Mutating a minibinder against an AMP-binding enzyme C-terminal domain

The target was an AMP-binding enzyme C-terminal domain-containing protein from the FCB group.

Target sequence: MQADWQPVELEALLQSHASTVDTAIIPSPDEEAGEAPKALVVEAPGGSVSDTEVKNFVADRMAPQKKIRRVEFVEEVPKTASSKILRRELVEREREEQA

Starting binder sequence: GPKYKNRAVFRFDKNGRLKRIILVIRAGNDELRITLNVDANPKRSRRFRRVIDSLLRTGRAVLEQEFNGRIHTIYIRRLPSGRYAQKVVVRPAQ

In silico complex, binder last:
Amino acid sequence: MQADWQPVELEALLQSHASTVDTAIIPSPDEEAGEAPKALVVEAPGGSVSDTEVKNFVADRMAPQKKIRRVEFVEEVPKTASSKILRRELVEREREEQA
Amino acid sequence: GPKYKNRAVFRFDKNGRLKRIILVIRAGNDELRITLNVDANPKRSRRFRRVIDSLLRTGRAVLEQEFNGRIHTIYIRRLPSGRYAQKVVVRPAQ
């Protein structure tokens, strides 16, 4: 079953949170939906955001099928020199880690 | 109650110096991961800076992390062998 969520939509939403500096959204395996969004989150230097806060922030503002089950706190999101998210690289890593 | 699995992976560079710390908490299909690169990062959050600085300076670090309504207190220490170990204590979040 194909995902009915788009990375850019969820990234824009999470980026609006005061305690995040950067985000990336990639597909992750999910028993109920086949796949669900996983969030990579860069926490603001002076702030803190919990796993539950990330998940609730999305759940309060998006449809249930866009539920985030996996969160990774990272220090930076991999990007090209032009600041484009290296999404294919992230997806490949996720598939290897979940295999 | 739900079973939590805590895992830590320590990766080293070619010279045997700590390069990356990966902390993983899982409960069923839910997962939280924290990936810390030891190299300097001026944008690193204060809590992660404290972890890296403490670990490099003293061989010990402590991190509190919430996952699914519980606080995981993660203790990391360098062993005499040069390897690293993790110990985790879990309590309900308030």
């Amino acid at each position: 079953m194909q995902a009915d969520w788009q990375p850019v939509e969820l990234e824009a939403l999470l980026q609006s949170h005061a305690s995040t500096v950067d985000t990336a959204i990639i597909p992750s395996p999910d028993e109920e939906a086949g796949e669900a969004p996983k969030a990579l989150v860069v926490e603001a230097p002076g702030g803190s955001v919990s796993d539950t806060e990330v998940k609730n922030f999305v759940a309060d503002r998006m449809a249930p099928q866009k539920k985030i089950r996996r969160v990774e706190f990272v220090e930076e999101v991999p990007k090209t020199a032009s600041s484009k998210i290296l999404r294919r690289e992230l997806v490949e890593r996720e598939r290897e880690e979940q295999a | 109650g739900p079973k939590y699995k805590n895992r830590a992976v320590f990766r080293f560079d070619k010279n045997g110096r700590l390069k990356r710390i990966i902390l993983v908490i899982r409960a069923g299909n839910d997962e939280l991961r924290i990936t810390l690169n030891v190299d300097a990062n001026p944008k690193r959050s204060r809590r992660f800076r404290r972890v890296i600085d403490s670990l490099l300076r003293t061989g010990r670090a402590v991190l509190e992390q919430e996952f699914n309504g519980r606080i995981h207190t993660i203790y990391i220490r360098r062993l005499p062998s040069g390897r690293y170990a993790q110990k985790v204590v879990v309590r309900p979040a308030q």

Every structure and every effect on binding described here was computed, and none was measured.

1. With aspartate 30 to serine and phenylalanine 48 to isoleucine, the binder was predicted to hold the target far less firmly than its parent, the starting design. Binder Asp30 had formed a salt bridge with target Arg69, and binder Phe48 had rested against target Phe73. The mutant could not be placed reliably on the target. Losing either the charge or the aromatic ring might have been responsible, and neither mutation was kept.

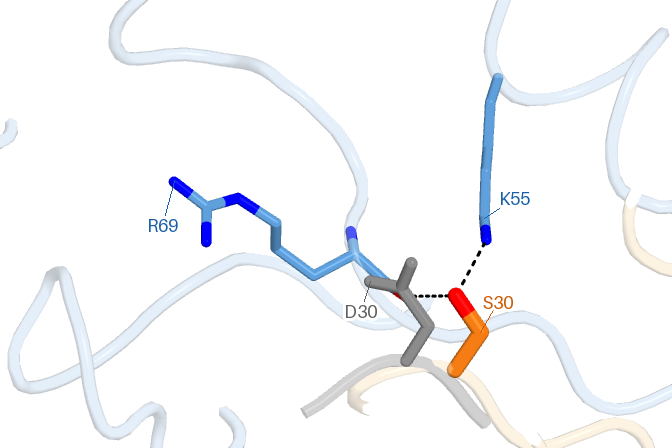
Binder aspartate 30 to serine near target Lys55 and Arg69, with the old side chain gray, the new one orange and target residues blue. Only one of the repeated predictions is pictured each time, with dashes for its possible hydrogen bonds; the text follows the consensus of the predictions, so the two can differ.

2. Following asparagine 29 to glutamate and glutamate 31 to phenylalanine, predicted affinity fell sharply relative to the parent. Binder Asn29 had lain against target Arg69, while binder Glu31 had made backbone hydrogen bonds with target Arg69 and Val71, as paired strands do. No dependable complex emerged, so the new contacts were unknown, and the parent was retained.

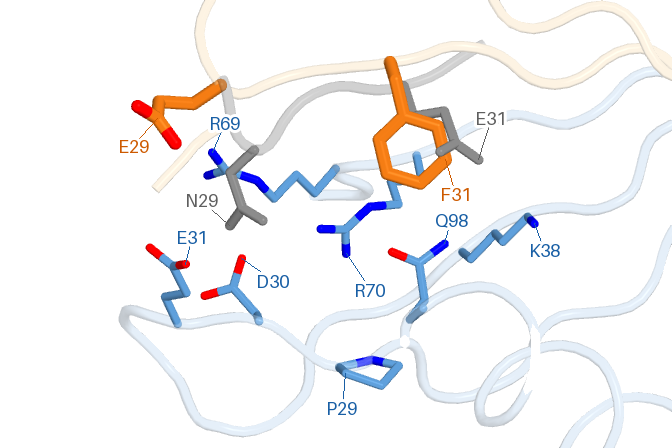
Binder asparagine 29 to glutamate and glutamate 31 to phenylalanine, with target Asp30, Glu31, Arg69 and Arg70.

3. The mutant carrying threonine 35 to valine and asparagine 41 to arginine was predicted to bind about as strongly as the parent. Binder Val35 gave up threonine's hydrogen bond to target Glu72, but touched Glu72 and Val74 and kept the backbone pairing with target Phe73. Both side chains are branched and suit a strand, so the hydroxyl seemed dispensable. Binder position 41 contributed little contact in either form. The parent stayed.

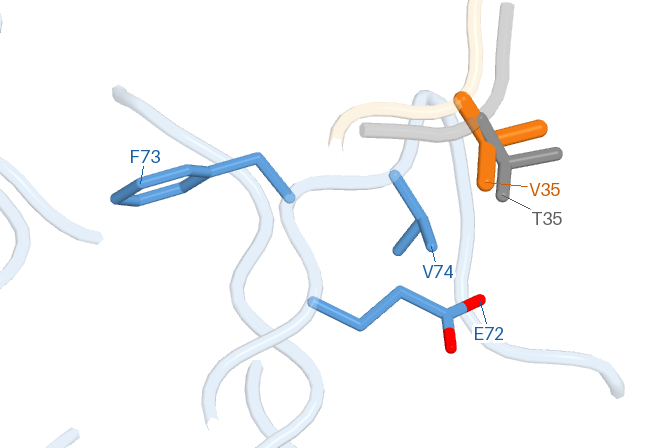
Binder threonine 35 to valine, with target Glu72, Phe73 and Val74.

4. Swapping arginine 26 to lysine and glutamate 66 to tyrosine left a much weaker predicted binder, which was discarded. Binder Arg26 had hydrogen-bonded to target Gln98, and binder Glu66 to target Asp51 and Thr52. Lysine's shorter reach or tyrosine's bulk could have disturbed these bonds, but the modelled arrangement was too uncertain to tell.

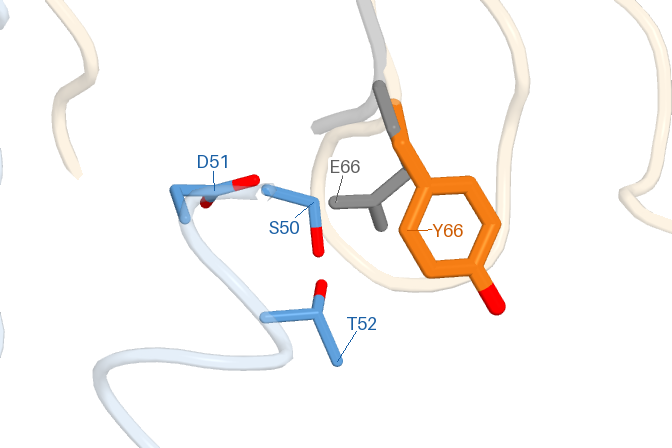
Binder glutamate 66 to tyrosine, with target Ser50, Asp51 and Thr52.

5. With asparagine 29 to arginine and arginine 46 to leucine, the binder was predicted to hold the target more firmly. In a binder loop, Arg29 gave up asparagine's backbone hydrogen bond to target Arg70 and formed salt bridges with target Asp30 and Glu32. Leu46, in the binder's first helix, only grazed target Pro45, where arginine had made a backbone hydrogen bond. Reaching the acidic target loop was the likelier benefit, despite the nearby positive charge of target Arg69, although the mutations were not separated. This mutant became the parent.

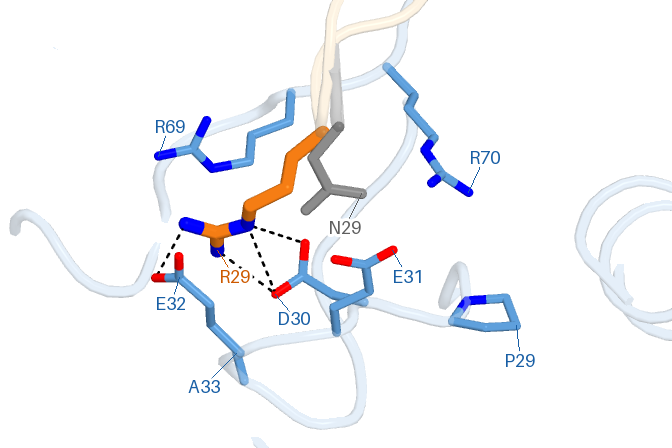
Binder asparagine 29 to arginine, with target Asp30, Glu32, Arg69 and Arg70.

6. After leucine 32 to phenylalanine and asparagine 68 to serine, computed affinity dropped far below the parent's. Binder Phe32, on the pairing strand, touched the same target residues as leucine had: Asp51, Val71 and Phe73. Binder position 68 stayed at the fringe of the interface. The larger ring may have crowded the strand, but the contacts offered no clear explanation. Both mutations were dropped.

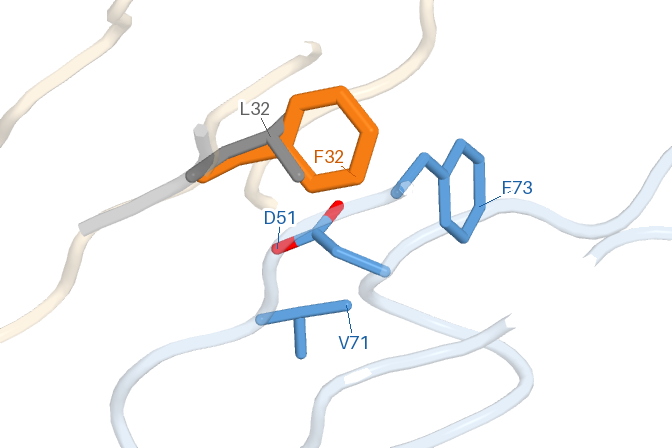
Binder leucine 32 to phenylalanine, with target Asp51, Val71 and Phe73.

7. A mutant combining arginine 47 to glutamate and phenylalanine 67 to methionine was predicted to bind far more weakly than the parent. Binder Arg47 had formed a salt bridge with target Glu43, and binder Phe67 had leaned on target Asp51. Placing one acid opposite another plausibly turned attraction into repulsion, though no trustworthy complex was obtained to check this. The parent was unchanged.

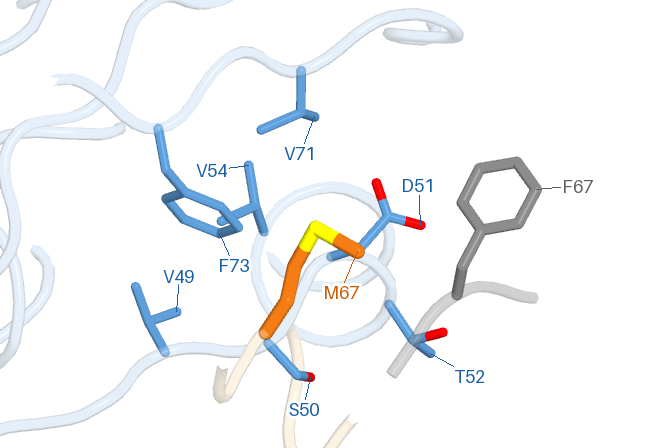
Binder phenylalanine 67 to methionine, with the mutant laid onto the parent's pose near target Asp51, Thr52 and Phe73.

8. Changing threonine 35 to glycine and arginine 44 to histidine gave a much weaker binder in the prediction, and it was not kept. Binder Thr35 had paired with the backbone of target Phe73, while binder Arg44 had touched target Glu75 and formed a salt bridge with Glu76. The mutant's position was unresolved. Valine had been tolerated at 35, so flexible glycine may have loosened the strand, although histidine could also have contributed.

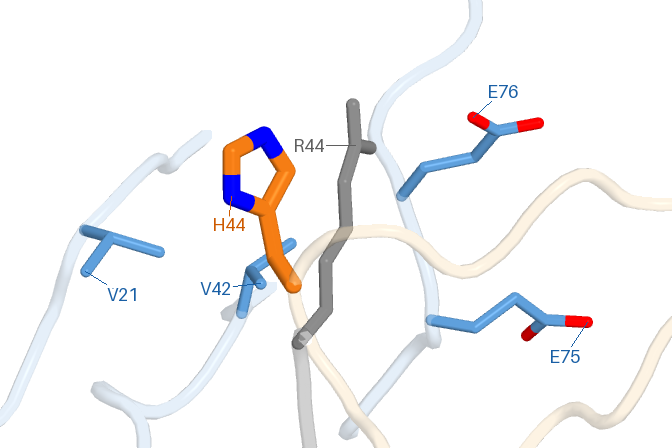
Binder arginine 44 to histidine, with target Glu75 and Glu76.

9. With arginine 29 to tyrosine and arginine 33 to glutamine, the modelled binder held the target much less firmly. Binder Tyr29 touched target Glu31 and Arg69, but the salt bridges to target Asp30 and Glu32 were gone. Binder Gln33 kept the strand pairing and hydrogen-bonded to target Glu72, yet lost the salt bridge to target Glu97. Removing positive charge opposite these acidic patches probably explained the decline. The parent stood.

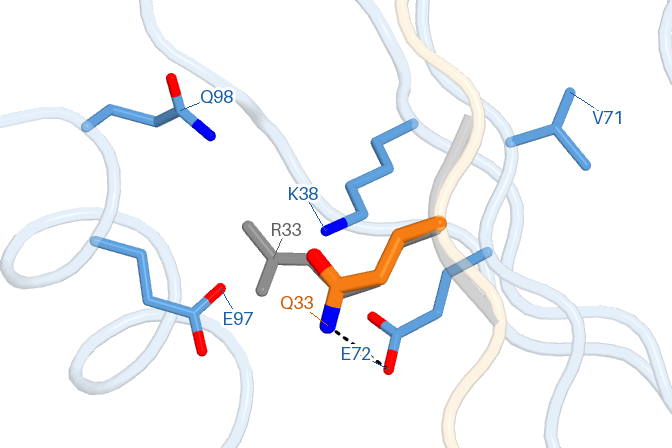
Binder arginine 33 to glutamine, with target Lys38, Glu72 and Glu97.

10. Following proline 42 to asparagine and arginine 44 to leucine, predicted affinity increased over the parent's. Binder position 42 made no lasting target contact before or after. Binder Leu44 still lay against target Glu75, and the salt bridge to target Glu76 passed from Arg44 to the neighbouring binder Lys43. The loop may have settled into a better fit, helped by either the leucine or the removal of a rigid proline. Both mutations were carried forward.

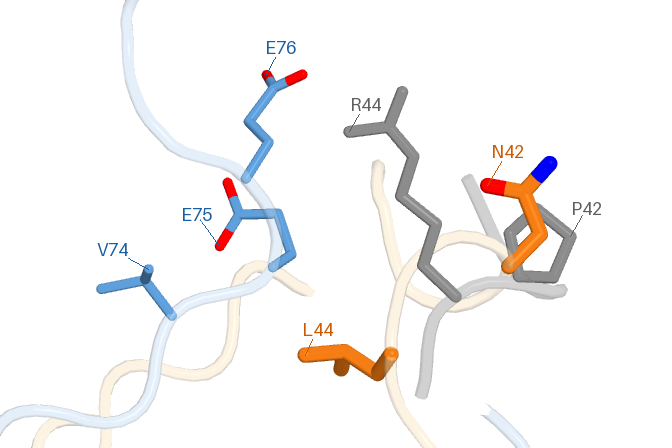
Binder proline 42 to asparagine and arginine 44 to leucine, with target Val74, Glu75 and Glu76.

11. The mutant with leucine 32 to alanine and arginine 33 to lysine was predicted to bind more strongly than the parent. Binder Ala32 touched only target Asp51, giving up Val71 and Phe73. Binder Lys33 kept the backbone pairing and the salt bridge to target Glu97, and added one to target Glu72. New hydrogen bonds involving backbone linked binder Glu31, Gln65 and Glu66 to target Lys55, Asp51 and Thr52 respectively, although Glu66 lost its hold on target Ser50 and Asp51. A smaller residue at 32 may have let the surfaces settle closer, consistent with the phenylalanine result, but the lysine could equally have helped. This mutant replaced the parent.

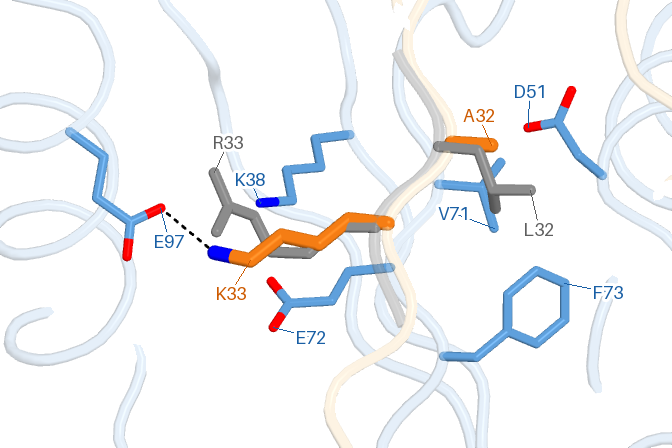
Binder leucine 32 to alanine and arginine 33 to lysine, with target Asp51, Glu72, Phe73 and Glu97.

12. Swapping leucine 46 to tyrosine and arginine 47 to tyrosine left a far weaker predicted binder. Binder Tyr46 kept the parent's backbone hydrogen bond to target Pro45 and added contact with Pro45 and Gly46. Binder Tyr47, however, made no persistent contact, whereas arginine had formed a salt bridge with target Glu43 and hydrogen bonds with Ser48 and the Val49 backbone. That loss probably outweighed the added contact, and the mutant was set aside.

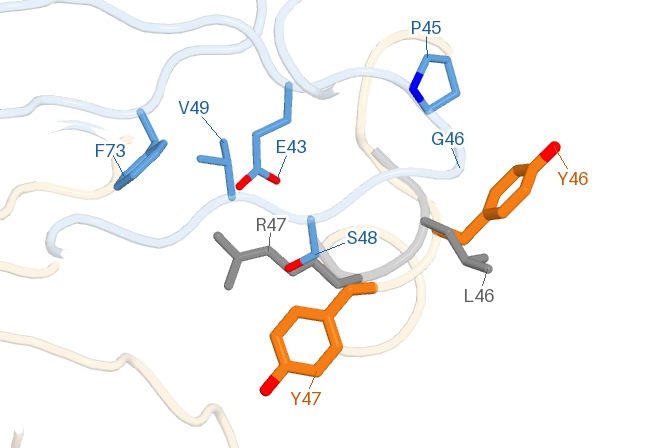
Binder leucine 46 to tyrosine and arginine 47 to tyrosine, with target Glu43, Pro45, Ser48 and Val49.

13. With asparagine 37 to glutamine and lysine 43 to arginine, the binder was expected to hold the target far less firmly. Binder Gln37 still touched target Glu75 but lost asparagine's hydrogen bond to it. Binder Arg43 only brushed Glu75 and lacked lysine's salt bridge to target Glu76. Both mutations preserved chemical character while lengthening the side chain, suggesting that reach and shape mattered here. Neither was kept.

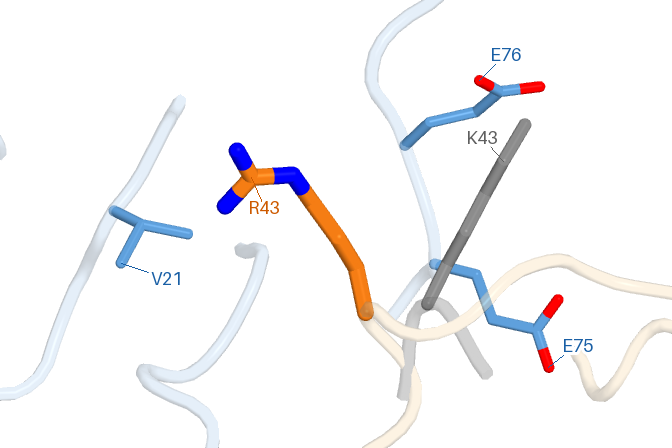
Binder lysine 43 to arginine, with target Glu75 and Glu76.

14. After alanine 40 to asparagine and glutamate 66 to leucine, predicted affinity decreased relative to the parent. Binder Asn40 gained a hydrogen bond to target Glu75. Binder Leu66 still touched target Thr52, but the backbone hydrogen bonds to that residue from binder positions 66 and 67 disappeared, as did the bond from binder Gln65 to target Asp51. Leucine may have shifted this strand out of alignment, costing more than the new bond supplied. The parent remained.

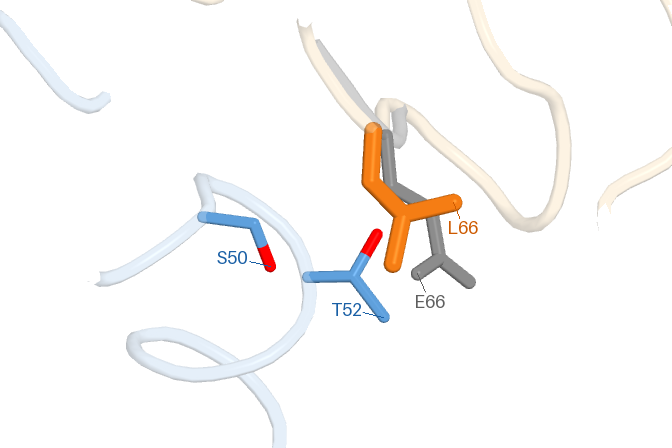
Binder glutamate 66 to leucine, with target Ser50 and Thr52.

15. A mutant bearing leucine 46 to isoleucine and arginine 47 to tyrosine was computed to bind much more weakly than the parent. Binder Ile46 kept the backbone bond to target Pro45, while binder Tyr47 again lost arginine's links to target Glu43, Ser48 and Val49. Binder Phe48 also lost contact with target Phe73. A similar decline with different neighbours at 46 pointed to the loss of Arg47 as the likely cause. The mutant was discarded.

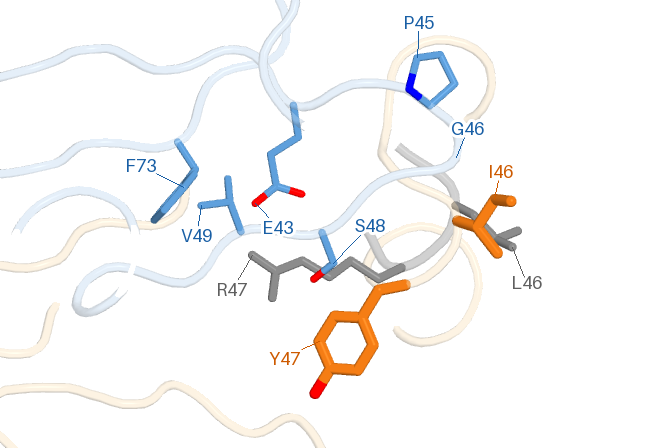
Binder leucine 46 to isoleucine and arginine 47 to tyrosine, with target Glu43, Pro45, Ser48 and Val49.

16. Exchanging arginine 29 to aspartate and arginine 91 to glutamate made for a much weaker predicted binder. Binder Asp29 found a salt bridge with target Arg70, but forfeited those to target Asp30 and Glu32 and put negative charge beside target Asp30 and Glu31. Binder position 91 had no stable target contact in either form. Repulsion at 29 was the most direct reading, although both reversals made the binder less positive overall. The parent was kept.

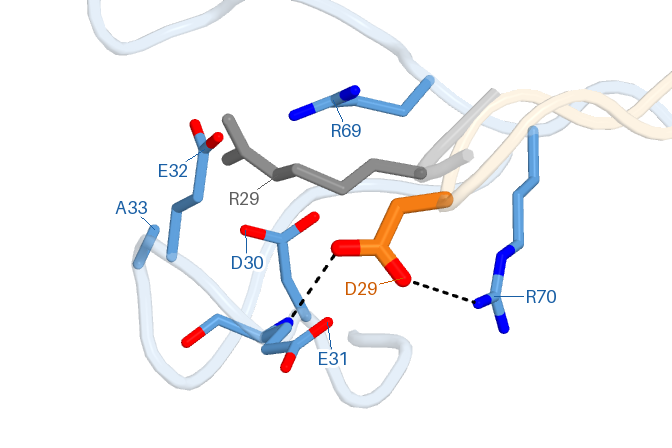
Binder arginine 29 to aspartate, with target Asp30, Glu31, Glu32 and Arg70.

17. With arginine 29 to tyrosine and glutamate 31 to aspartate, the binder was predicted to hold the target far less firmly. Tyrosine again removed the charge that had engaged target Asp30 and Glu32. Aspartate, which suits strands poorly, might also have weakened the backbone pairing of binder position 31 with target Arg69 and Val71. The complex was too uncertain to distinguish these possibilities, and neither mutation was retained.

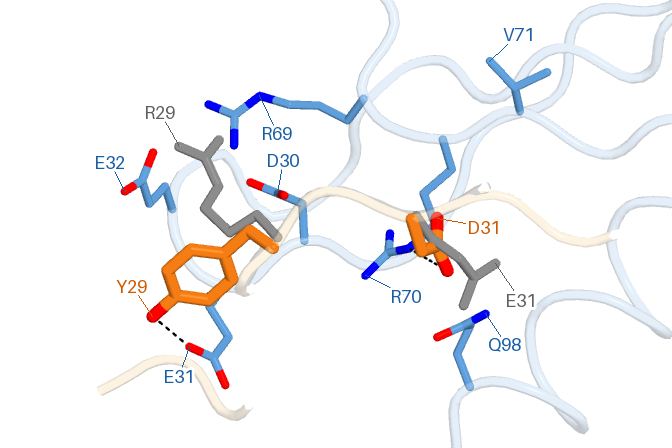
Binder arginine 29 to tyrosine and glutamate 31 to aspartate, with target Asp30, Glu32, Arg69 and Val71.

The best design overall was mutant 11, which carried Arg29, Ala32, Lys33, Asn42, Leu44 and Leu46. Its interface was modelled with confidence, and it was predicted to bind far more strongly than the starting design.

Final binder sequence: GPKYKNRAVFRFDKNGRLKRIILVIRAGRDEAKITLNVDANNKLSLRFRRVIDSLLRTGRAVLEQEFNGRIHTIYIRRLPSGRYAQKVVVRPAQ

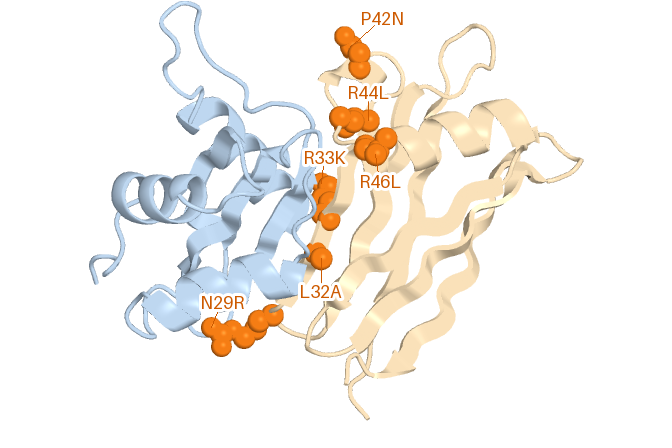
The final complex, with the target pale blue, the binder pale orange and side chains that differ from the start as orange spheres.

The predictions favored a binder whose residues 31 to 35 paired through their backbone with target Arg69, Val71 and Phe73, with binder Ile34 and Phe48 resting against Phe73. Along this strand they favored small alanine at 32 together with lysine at 33, facing target Glu72 and Glu97, and accepted threonine or valine at 35. Binder residues 65 to 68 supplied a second anchor around target Asp51 and Thr52, with glutamate preferred at 66.

Around this core, the predictions favored well-placed positive side chains: binder Arg29 for target Asp30 and Glu32, binder Arg47 for target Glu43, and binder Lys43 for target Glu76, supported by binder Asn37 and Leu44 at target Glu75. Arginines at binder positions 44 and 46 could be given up.

Since every mutant carried two changes, the cautions remained inferences. The predictions argued most consistently against acidic or aromatic residues at binder positions 29 and 47, and more tentatively against bulk at 32, loss of charge at 33, glycine at 35, longer side chains at 37 and 43, and leucine or tyrosine at 66.